The target is a glutathione S-transferase N-terminal domain-containing protein from Pseudomonadota.

Target sequence: MGTPCRILGKASSINVRKVLWTCEELDLSYQQEDWGSGFQSTHSPEFLALNPNAQVPVLIDDAGALWESNSICRYLANLHPGSGLLPIAPRARALVEQWMDWQGTQ

Starting nanobody, numbered sequentially along the chain: QVQLQESGGGLVQPGGSLRLSCAASGTDFRLRSMGWYRQAPGKERELVASITFYGKLKYAESVEGRFTISRDNVKNTLYLQMNSLKPEDTAMYYCRDRQSDSWGQGTQVTVSS

The two are predicted to dock like this:
Amino acid sequence: MGTPCRILGKASSINVRKVLWTCEELDLSYQQEDWGSGFQSTHSPEFLALNPNAQVPVLIDDAGALWESNSICRYLANLHPGSGLLPIAPRARALVEQWMDWQGTQ
Amino acid sequence: QVQLQESGGGLVQPGGSLRLSCAASGTDFRLRSMGWYRQAPGKERELVASITFYGKLKYAESVEGRFTISRDNVKNTLYLQMNSLKPEDTAMYYCRDRQSDSWGQGTQVTVSS
Repeated sequence: MGTPCRILGKASSINVRKVLWTCEELDLSYQQEDWGSGFQSTHSPEFLALNPNAQVPVLIDDAGALWESNSICRYLANLHPGSGLLPIAPRARALVEQWMDWQGTQ
Repeated sequence: QVQLQESGGGLVQPGGSLRLSCAASGTDFRLRSMGWYRQAPGKERELVASITFYGKLKYAESVEGRFTISRDNVKNTLYLQMNSLKPEDTAMYYCRDRQSDSWGQGTQVTVSS
């Protein structure tokens, strides 16, 4: 078994919770680490090396660091296409993604 | 740091019931996905039941219909109601915060006549 993926970000962040929700729905092995206000600083050199925008969440897996909560959720869902979390059919997928993209631009 | 303390284990006859409790502190319990795990002698630790921060439940097939996981976010307590207990349910039961991989020290459940 490989190392569980790491999710950097405090659980009170709605964008972090979106990723945690995705992990739970996919039955993934993960470990959430507290970063952000009240915890470890996202402006530290080690965090900035992972996400130069100093924002949570950041996913770390065997392929490296990935940031932007919607991108993380799409990536995880695409690794598990039988889950149904991100539809394959073009119209159904577009309907899901319009909400994700709208939320991410707020 | 998350602190987890289990209680409620004990000796019970087959067919009996027990209710396990896990008191959580050091975190905002409402935001945590939690689970009960068990480890019998010579076996690996296995998931018994889990409840996510958004309320979704999962159960191991061996306990479905007999065990009920629940949480009280006011009391910061996770529960496991165990009914119709069988000798194969004998194990050390652990509470886990699934998000930080934090574990309690465990409570022993022994089902024996």

Nothing described here was made or tested in a laboratory; every structure, contact and binding effect is a computed prediction.

The first candidate carries four mutations: L31->A in CDR1, F53->L and Y54->S in CDR2, and R98->Y in CDR3. In the parent, L31 rests against the target's A11 and S12, and F53 against its R17, L20 and W21. Y54 touches W21, E24 and E25 and hydrogen-bonds to E25, while R98 forms a salt bridge with E24. Predicted binding is strongly reduced, and the parent stays. The model finds no dependable placement for this candidate, so no new contacts can be read. A likely reason is lost bulk, since three of the four swaps shrink side chains that touch the target.

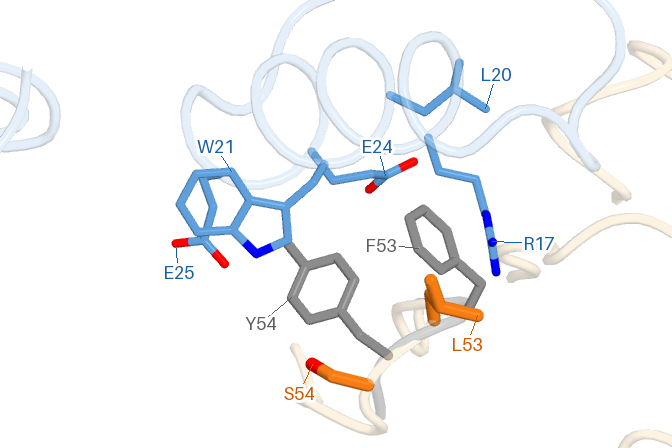
Close-up of F53->L and Y54->S, the variant laid onto the parent's pose, with old side chains gray, new ones orange and the target's R17, L20, W21, E24 and E25 blue. Only one of the repeated predictions is pictured each time, with dashes for its possible hydrogen bonds; the discussion ignores those that don't recur across predictions.

The next candidate combines F53->L and K56->R in CDR2 with R98->K and S100->P in CDR3. F53 sits against the target's R17, L20 and W21; K56 and R98 form salt bridges with E25 and E24; S100 only grazes Q32. Computed binding goes down steeply, so the parent is kept. The interface cannot be modelled with confidence. Positions 56 and 98 both keep their positive charge, so the loss of the aromatic ring at 53 may matter more, though nothing here isolates it.

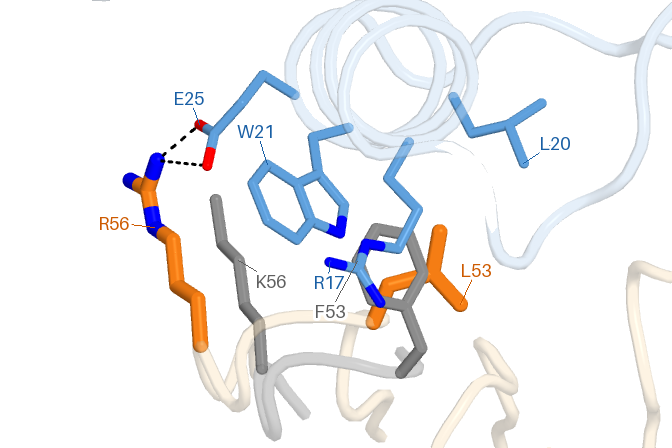
Close-up of F53->L and K56->R beside the target's R17, L20, W21 and E25.

A third candidate has L31->N in CDR1, F53->M in CDR2, and S100->L and D101->H in CDR3. The parent's L31 touches A11 and S12 of the target, F53 covers R17, L20 and W21, and S100 and D101 make only marginal contact with Q32 and Q31. Predicted affinity falls a long way, and the parent does not change. No reliable new contacts emerge. One possible factor is that leucine at 100 sets a greasy side chain near the polar Q32.

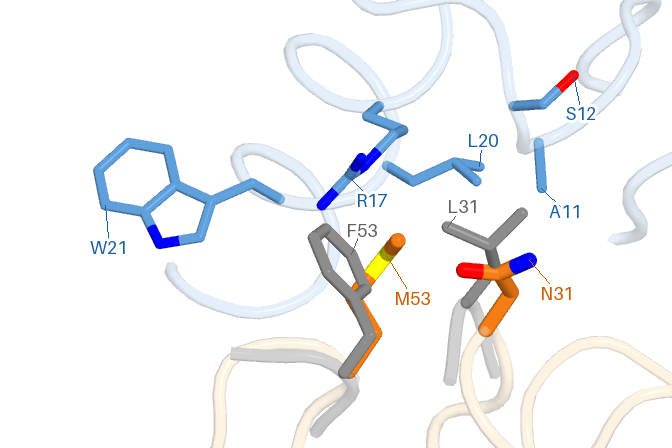
Close-up of F53->M and L31->N with the target's A11, S12, R17, L20 and W21.

Three mutations come next: Y54->K and K58->Y in CDR2, and Q99->P in CDR3. Y54 contacts the target's W21, E24 and E25, with a hydrogen bond to E25. K58 forms a salt bridge with D27, and Q99 lies against Y30 while its backbone hydrogen-bonds with that of Q32. The candidate is predicted to bind far more weakly, and the parent remains. Its placement is too uncertain to show what replaces those contacts. A plausible reason is that tyrosine at 58 has no charge with which to answer D27.

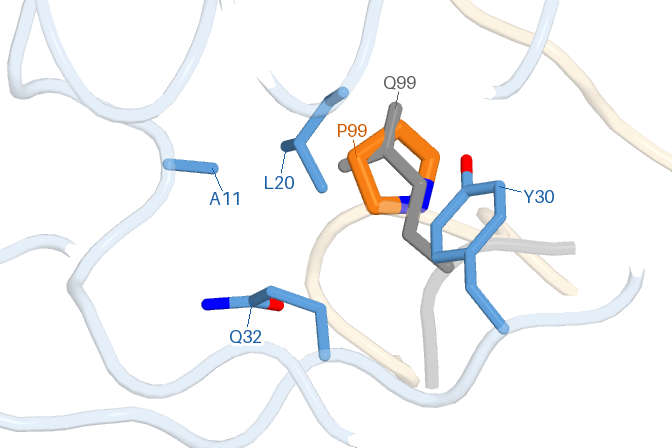
Close-up of Q99->P near the target's A11, L20, Y30 and Q32.

Another candidate pairs F53->L in CDR2 with R98->F and S100->M in CDR3. In the parent, F53 touches the target's R17, L20 and W21, R98 forms a salt bridge with E24, and S100 has only slight contact with Q32. Computed binding drops sharply, leaving the parent in place. The model gives no trustworthy view of the new side chains. Phenylalanine at 98 cannot replace the positive charge facing E24, which probably contributes.

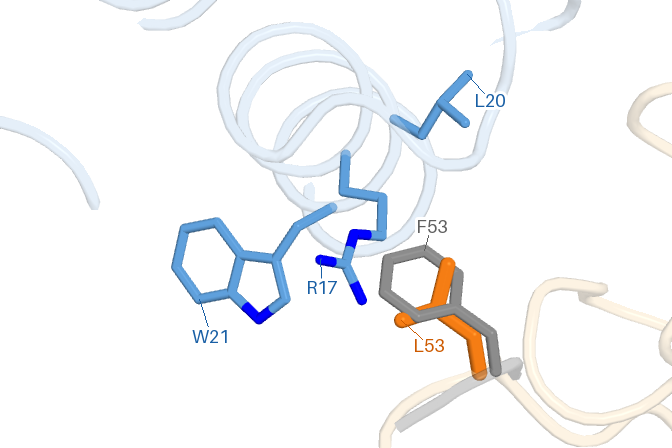
Close-up of F53->L, the variant laid onto the parent's pose, with the target's R17, L20 and W21.

The following candidate changes R32->G and S33->R in CDR1 and Y54->W in CDR2. R32 hydrogen-bonds to the target's Q32, S33 rests on E24, and Y54 contacts W21, E24 and E25 and hydrogen-bonds to E25. Predicted binding is much reduced; the parent carries on. Where the new residues would sit is unclear. Arginine at 33 brings a charge opposite to that of E24, yet it is far larger than serine, and crowding may outweigh the attraction.

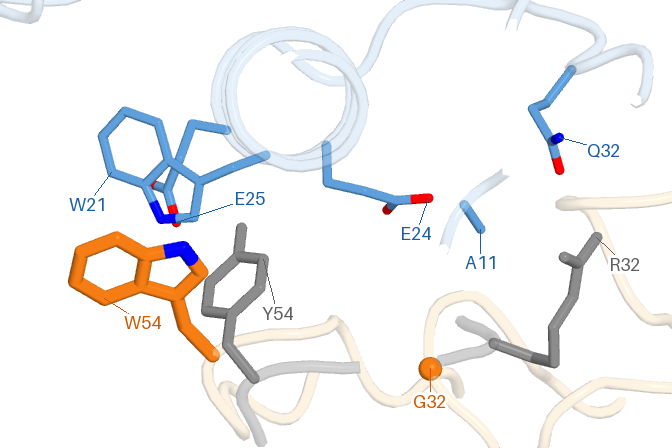
Close-up of Y54->W and R32->G, the variant laid onto the parent's pose, with the target's A11, W21, E24, E25 and Q32.

Here the mutations are D28->E and L31->Y in CDR1 and D101->N in CDR3. D28 has no steady contact with the target, L31 touches A11 and S12, and D101 brushes Q31. Predicted binding is improved, and this candidate becomes the new parent. Y31 keeps A11 and S12 and adds R17, while E28 makes slight contact with S12. N101 hydrogen-bonds through its side chain to Q31 and to the backbone of Y30. Elsewhere, Q99 gains a hydrogen bond to Q32, and the backbone of S100 gains one to Q31. The larger, aromatic Y31 probably helps by covering more of the target, but the three mutations are not separated.

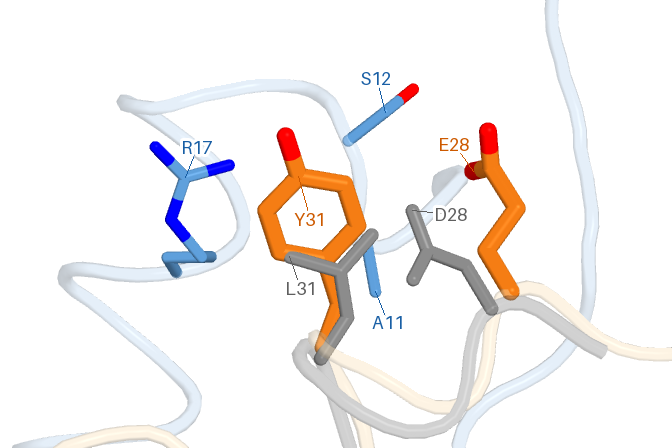
Close-up of L31->Y and D28->E with the target's A11, S12 and R17.

On this new parent, one candidate makes Y31->Q in CDR1, F53->Y and Y54->E in CDR2, and N101->D in CDR3. Y31 touches the target's A11, S12 and R17; F53 touches R17, L20 and W21; Y54 contacts W21 and E24 and hydrogen-bonds to E25; N101 hydrogen-bonds to Q31 and the backbone of Y30. Predicted affinity falls heavily, so the parent is retained. No interface is resolved. Glutamate at 54 probably suffers repulsion, as it puts a negative charge beside E24 and E25.

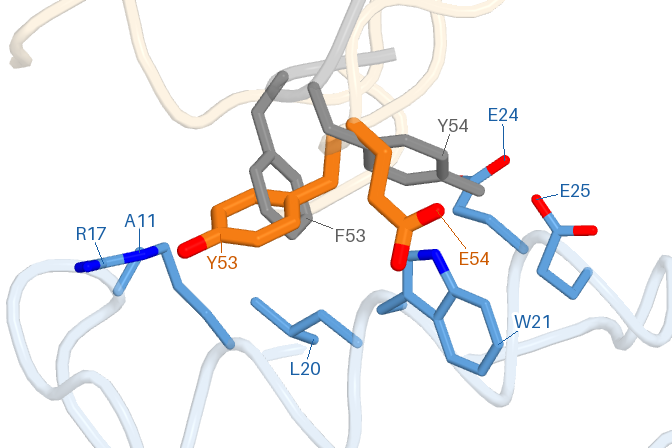
Close-up of F53->Y and Y54->E, the variant laid onto the parent's pose, with the target's A11, R17, L20, W21, E24 and E25.

The mutations S33->N in CDR1, Y54->F in CDR2 and R98->P in CDR3 are then combined. S33 has light contact with the target's E24, Y54 touches W21 and E24 and hydrogen-bonds to E25, and R98 forms a salt bridge with E24. Computed binding goes far down, and the parent holds. The model cannot place the variant securely. Uncharged proline at 98 cannot form the salt bridge to E24, a likely part of the loss.

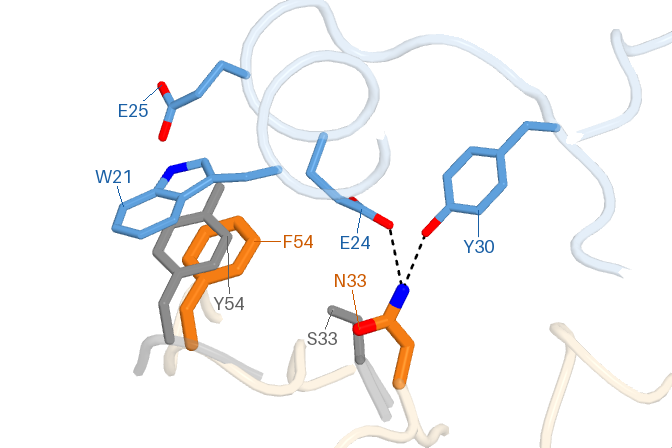
Close-up of Y54->F and S33->N with the target's W21, E24, E25 and Y30.

Four mutations make up the next candidate: R32->H in CDR1, and R98->K, Q99->N and S100->N in CDR3. R32 hydrogen-bonds to the target's Q32, and R98 forms a salt bridge with E24. Q99 touches Y30 and hydrogen-bonds to Q32 through both side chain and backbone; the backbone of S100 hydrogen-bonds to Q31. Predicted binding is improved, and this candidate becomes the parent. H32 has only faint contact with A11 and Q32, but K98 keeps the salt bridge and N100 the backbone bond. N99 now hydrogen-bonds to Y30 as well as Q32 and touches both. E28, itself unchanged, gains hydrogen bonds to S12 and to the backbone of A11. These added polar contacts plausibly outweigh the bond lost at 32, though no single mutation can be credited.

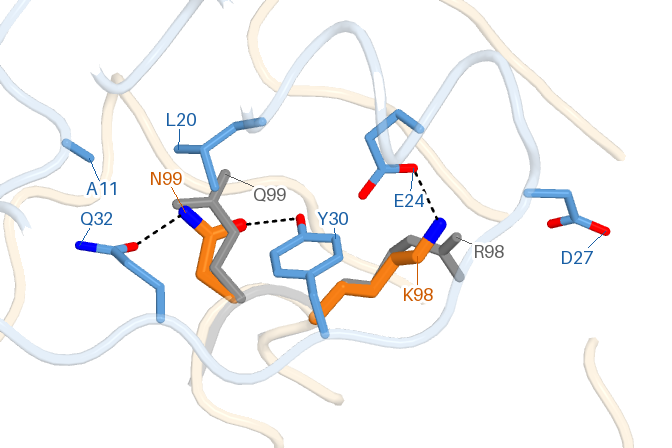
Close-up of Q99->N and R98->K with the target's A11, L20, E24, D27, Y30 and Q32.

From this parent comes a candidate with E28->S and Y31->I in CDR1, Y54->F in CDR2 and N101->D in CDR3. E28 hydrogen-bonds to the target's S12 and to the backbones of A11 and S12, and touches F39, although its negative charge lies close to that of D34. Y31 contacts A11, S12 and R17; Y54 touches W21 and E24 and hydrogen-bonds to E25; N101 hydrogen-bonds to Q31 and the backbone of Y30. Predicted binding is drastically reduced, and the parent stands. No new contacts can be trusted. Phenylalanine at 54 lacks the hydroxyl, so its side chain cannot replace the hydrogen bond to E25, which may be one cause.

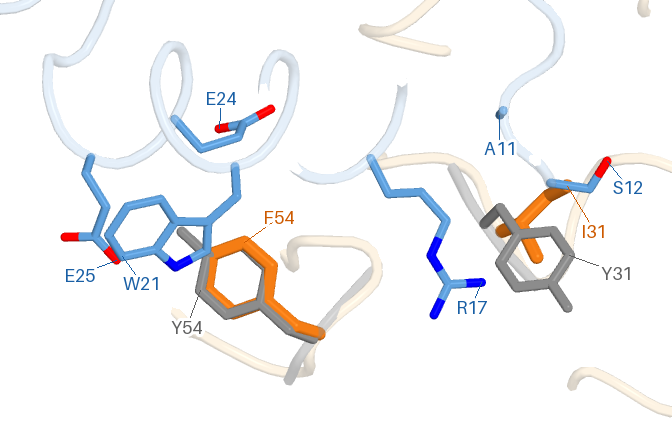
Close-up of Y54->F and Y31->I with the target's A11, S12, R17, W21, E24 and E25.

The next three mutations all fall in CDR2: T52->G, F53->I and Y54->G. T52 rests on the target's E24, F53 covers R17, L20 and W21, and Y54 touches W21 and E24 and hydrogen-bonds to E25. Computed binding goes down, though less severely than in the earlier losses, and the parent is kept. This time the contacts are visible. G52 hardly meets E24, and G54 has no steady contact at all. I53 keeps L20 and W21, loses R17, and gains contact and a backbone hydrogen bond with E24. S33 also gains a hydrogen bond to E24, but the salt bridges from K56 to E25 and K98 to E24 disappear. Glycine has no side chain to fill the place of Y54, which probably accounts for part of the drop.

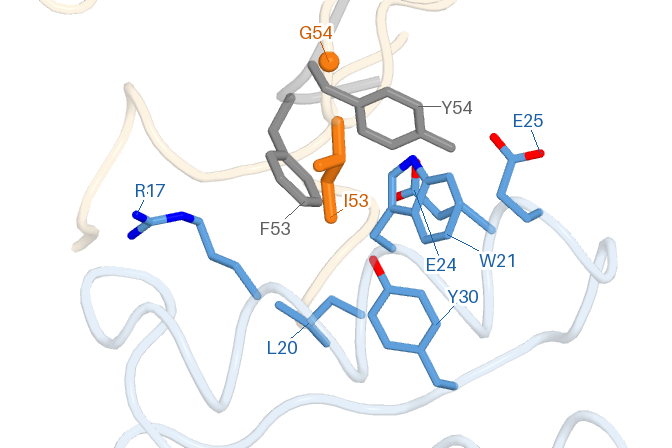
Close-up of F53->I and Y54->G with the target's R17, L20, W21, E24, E25 and Y30.

A further candidate joins E28->S and Y31->I in CDR1 to N99->G and N100->Q in CDR3. E28 hydrogen-bonds around the target's A11 and S12, and Y31 touches A11, S12 and R17. N99 contacts and hydrogen-bonds to Y30 and Q32, and the backbone of N100 hydrogen-bonds to Q31. Predicted affinity falls greatly; the parent is unchanged. The variant's position on the target stays unresolved. Glycine at 99 has no side chain with which to reach Y30 or Q32, a reasonable partial explanation.

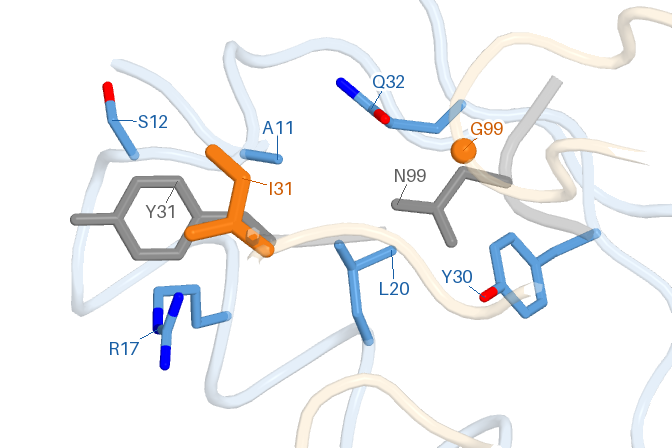
Close-up of N99->G and Y31->I with the target's A11, S12, R17, L20, Y30 and Q32.

E28->D and S33->P in CDR1 now appear with Y54->F in CDR2. E28 hydrogen-bonds around the target's A11 and S12, S33 lightly meets E24 and Y30, and Y54 touches W21 and E24 and hydrogen-bonds to E25. The candidate's predicted binding is far weaker, so the parent continues. Its contacts cannot be defined. Aspartate keeps the charge at 28, so charge loss there is not the answer; proline's stiffening of the backbone at 33 may be involved.

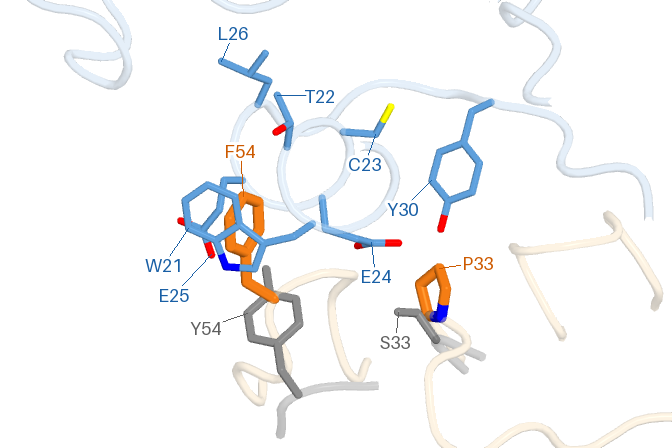
Close-up of Y54->F and S33->P, the variant laid onto the parent's pose, with the target's W21, T22, C23, E24, E25, L26 and Y30.

Another set consists of T52->K and F53->Y in CDR2 with N99->L and N101->L in CDR3. T52 rests on the target's E24, and F53 on R17, L20 and W21. N99 hydrogen-bonds to Y30 and Q32, and N101 to Q31 and the backbone of Y30. Computed binding falls steeply, and the parent remains. The binder is modelled in a different pose: K52 forms a salt bridge with D27 and hydrogen-bonds to the backbone of E25, Y53 moves to E25 and R91, L99 meets W21, and L101 meets L20, W21 and E24. Leucine's side chain cannot hydrogen-bond, so the two leucines probably help to undo the polar contacts with Y30, Q31 and Q32.

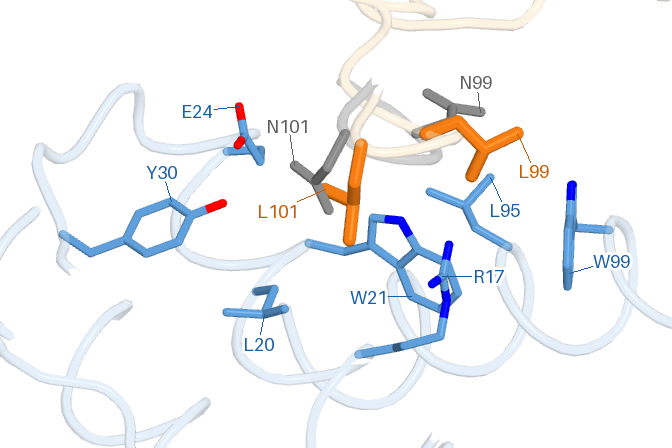
Close-up of N99->L and N101->L, the old binder laid onto the new pose, with the target's R17, L20, W21, E24, Y30, L95 and W99.

Y31->M in CDR1 is next combined with F53->M and K56->F in CDR2. Y31 touches the target's A11, S12 and R17, F53 touches R17, L20 and W21, and K56 forms a salt bridge with E25. Predicted binding is severely reduced, and the parent keeps its place. The new side chains have no reliable location. Phenylalanine at 56 leaves E25 without its charged partner, which may well contribute.

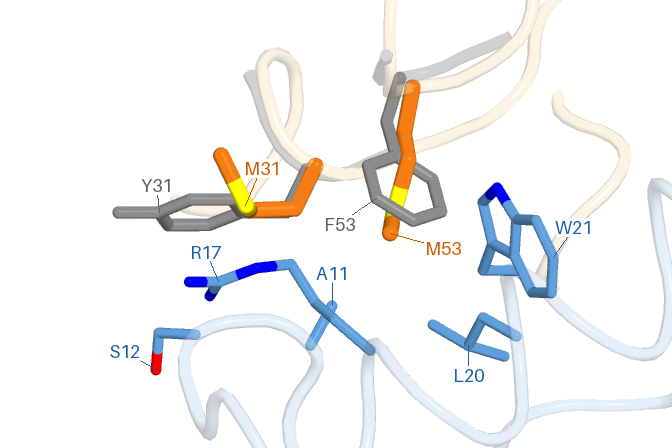
Close-up of F53->M and Y31->M, the variant laid onto the parent's pose, with the target's A11, S12, R17, L20 and W21.

One more candidate has E28->T and S33->D in CDR1, Y54->R in CDR2 and N99->H in CDR3. E28 hydrogen-bonds around the target's A11 and S12, S33 has slight contact with E24 and Y30, Y54 touches W21 and E24 and hydrogen-bonds to E25, and N99 hydrogen-bonds to Y30 and Q32. Computed binding goes down by a large margin, and the parent survives. No firm contacts replace the old ones. Aspartate at 33 would put a negative charge near that of E24, a likely handicap.

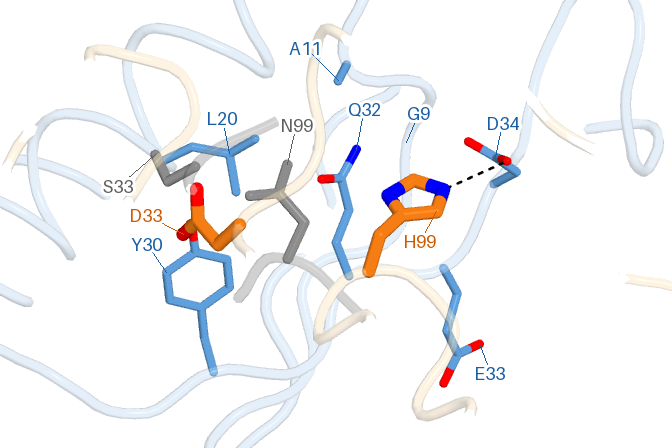
Close-up of N99->H and S33->D with the target's G9, A11, L20, Y30, Q32, E33 and D34.

The best design overall is therefore the parent that arose from R32->H, R98->K, Q99->N and S100->N, added to D28->E, L31->Y and D101->N. Its predicted binding is far better than the starting nanobody's, although its modelled interface is only moderately confident.

Best design: QVQLQESGGGLVQPGGSLRLSCAASGTEFRYHSMGWYRQAPGKERELVASITFYGKLKYAESVEGRFTISRDNVKNTLYLQMNSLKPEDTAMYYCRDKNNNSWGQGTQVTVSS

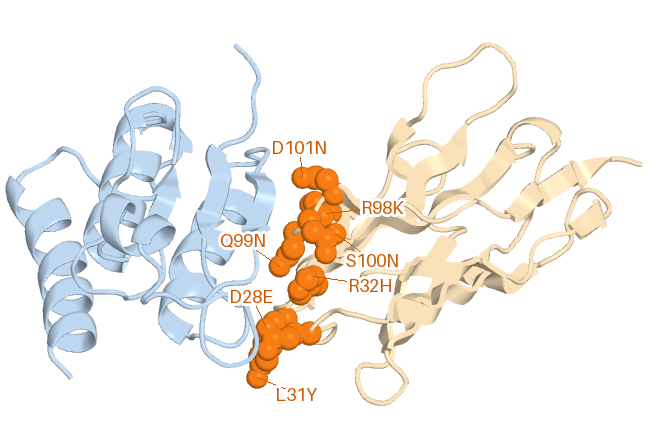
The whole final complex, with the target pale blue, the binder pale orange and the side chains that differ from the starting design shown as orange spheres.

For this target, the predictions favor a binder that matches a greasy, aromatic patch, a cluster of acidic residues and a polar strand. At 53, phenylalanine covers the target's R17, L20 and W21; leucine, methionine, isoleucine and tyrosine all appear only in losing sets. At 54, tyrosine combines contact with W21 and E24 and a hydrogen bond to E25, and every replacement, small, charged or aromatic, accompanies a loss. Lysines at 56 and 58 and a positive residue at 98 answer E25, D27 and E24, so uncharged side chains there look risky. Position 33 is best left as a small serine.

In CDR1, tyrosine at 31 and glutamate at 28 suit the surface around A11 and S12, despite glutamate's nearness to D34. In CDR3, asparagines at 99 and 101 hydrogen-bond with the strand residues Y30, Q31 and Q32, and greasy replacements there are best avoided. Position 100 works through its backbone, so its side chain's role is less clear. Because every candidate combined several mutations, these remain leanings rather than proven rules for single positions.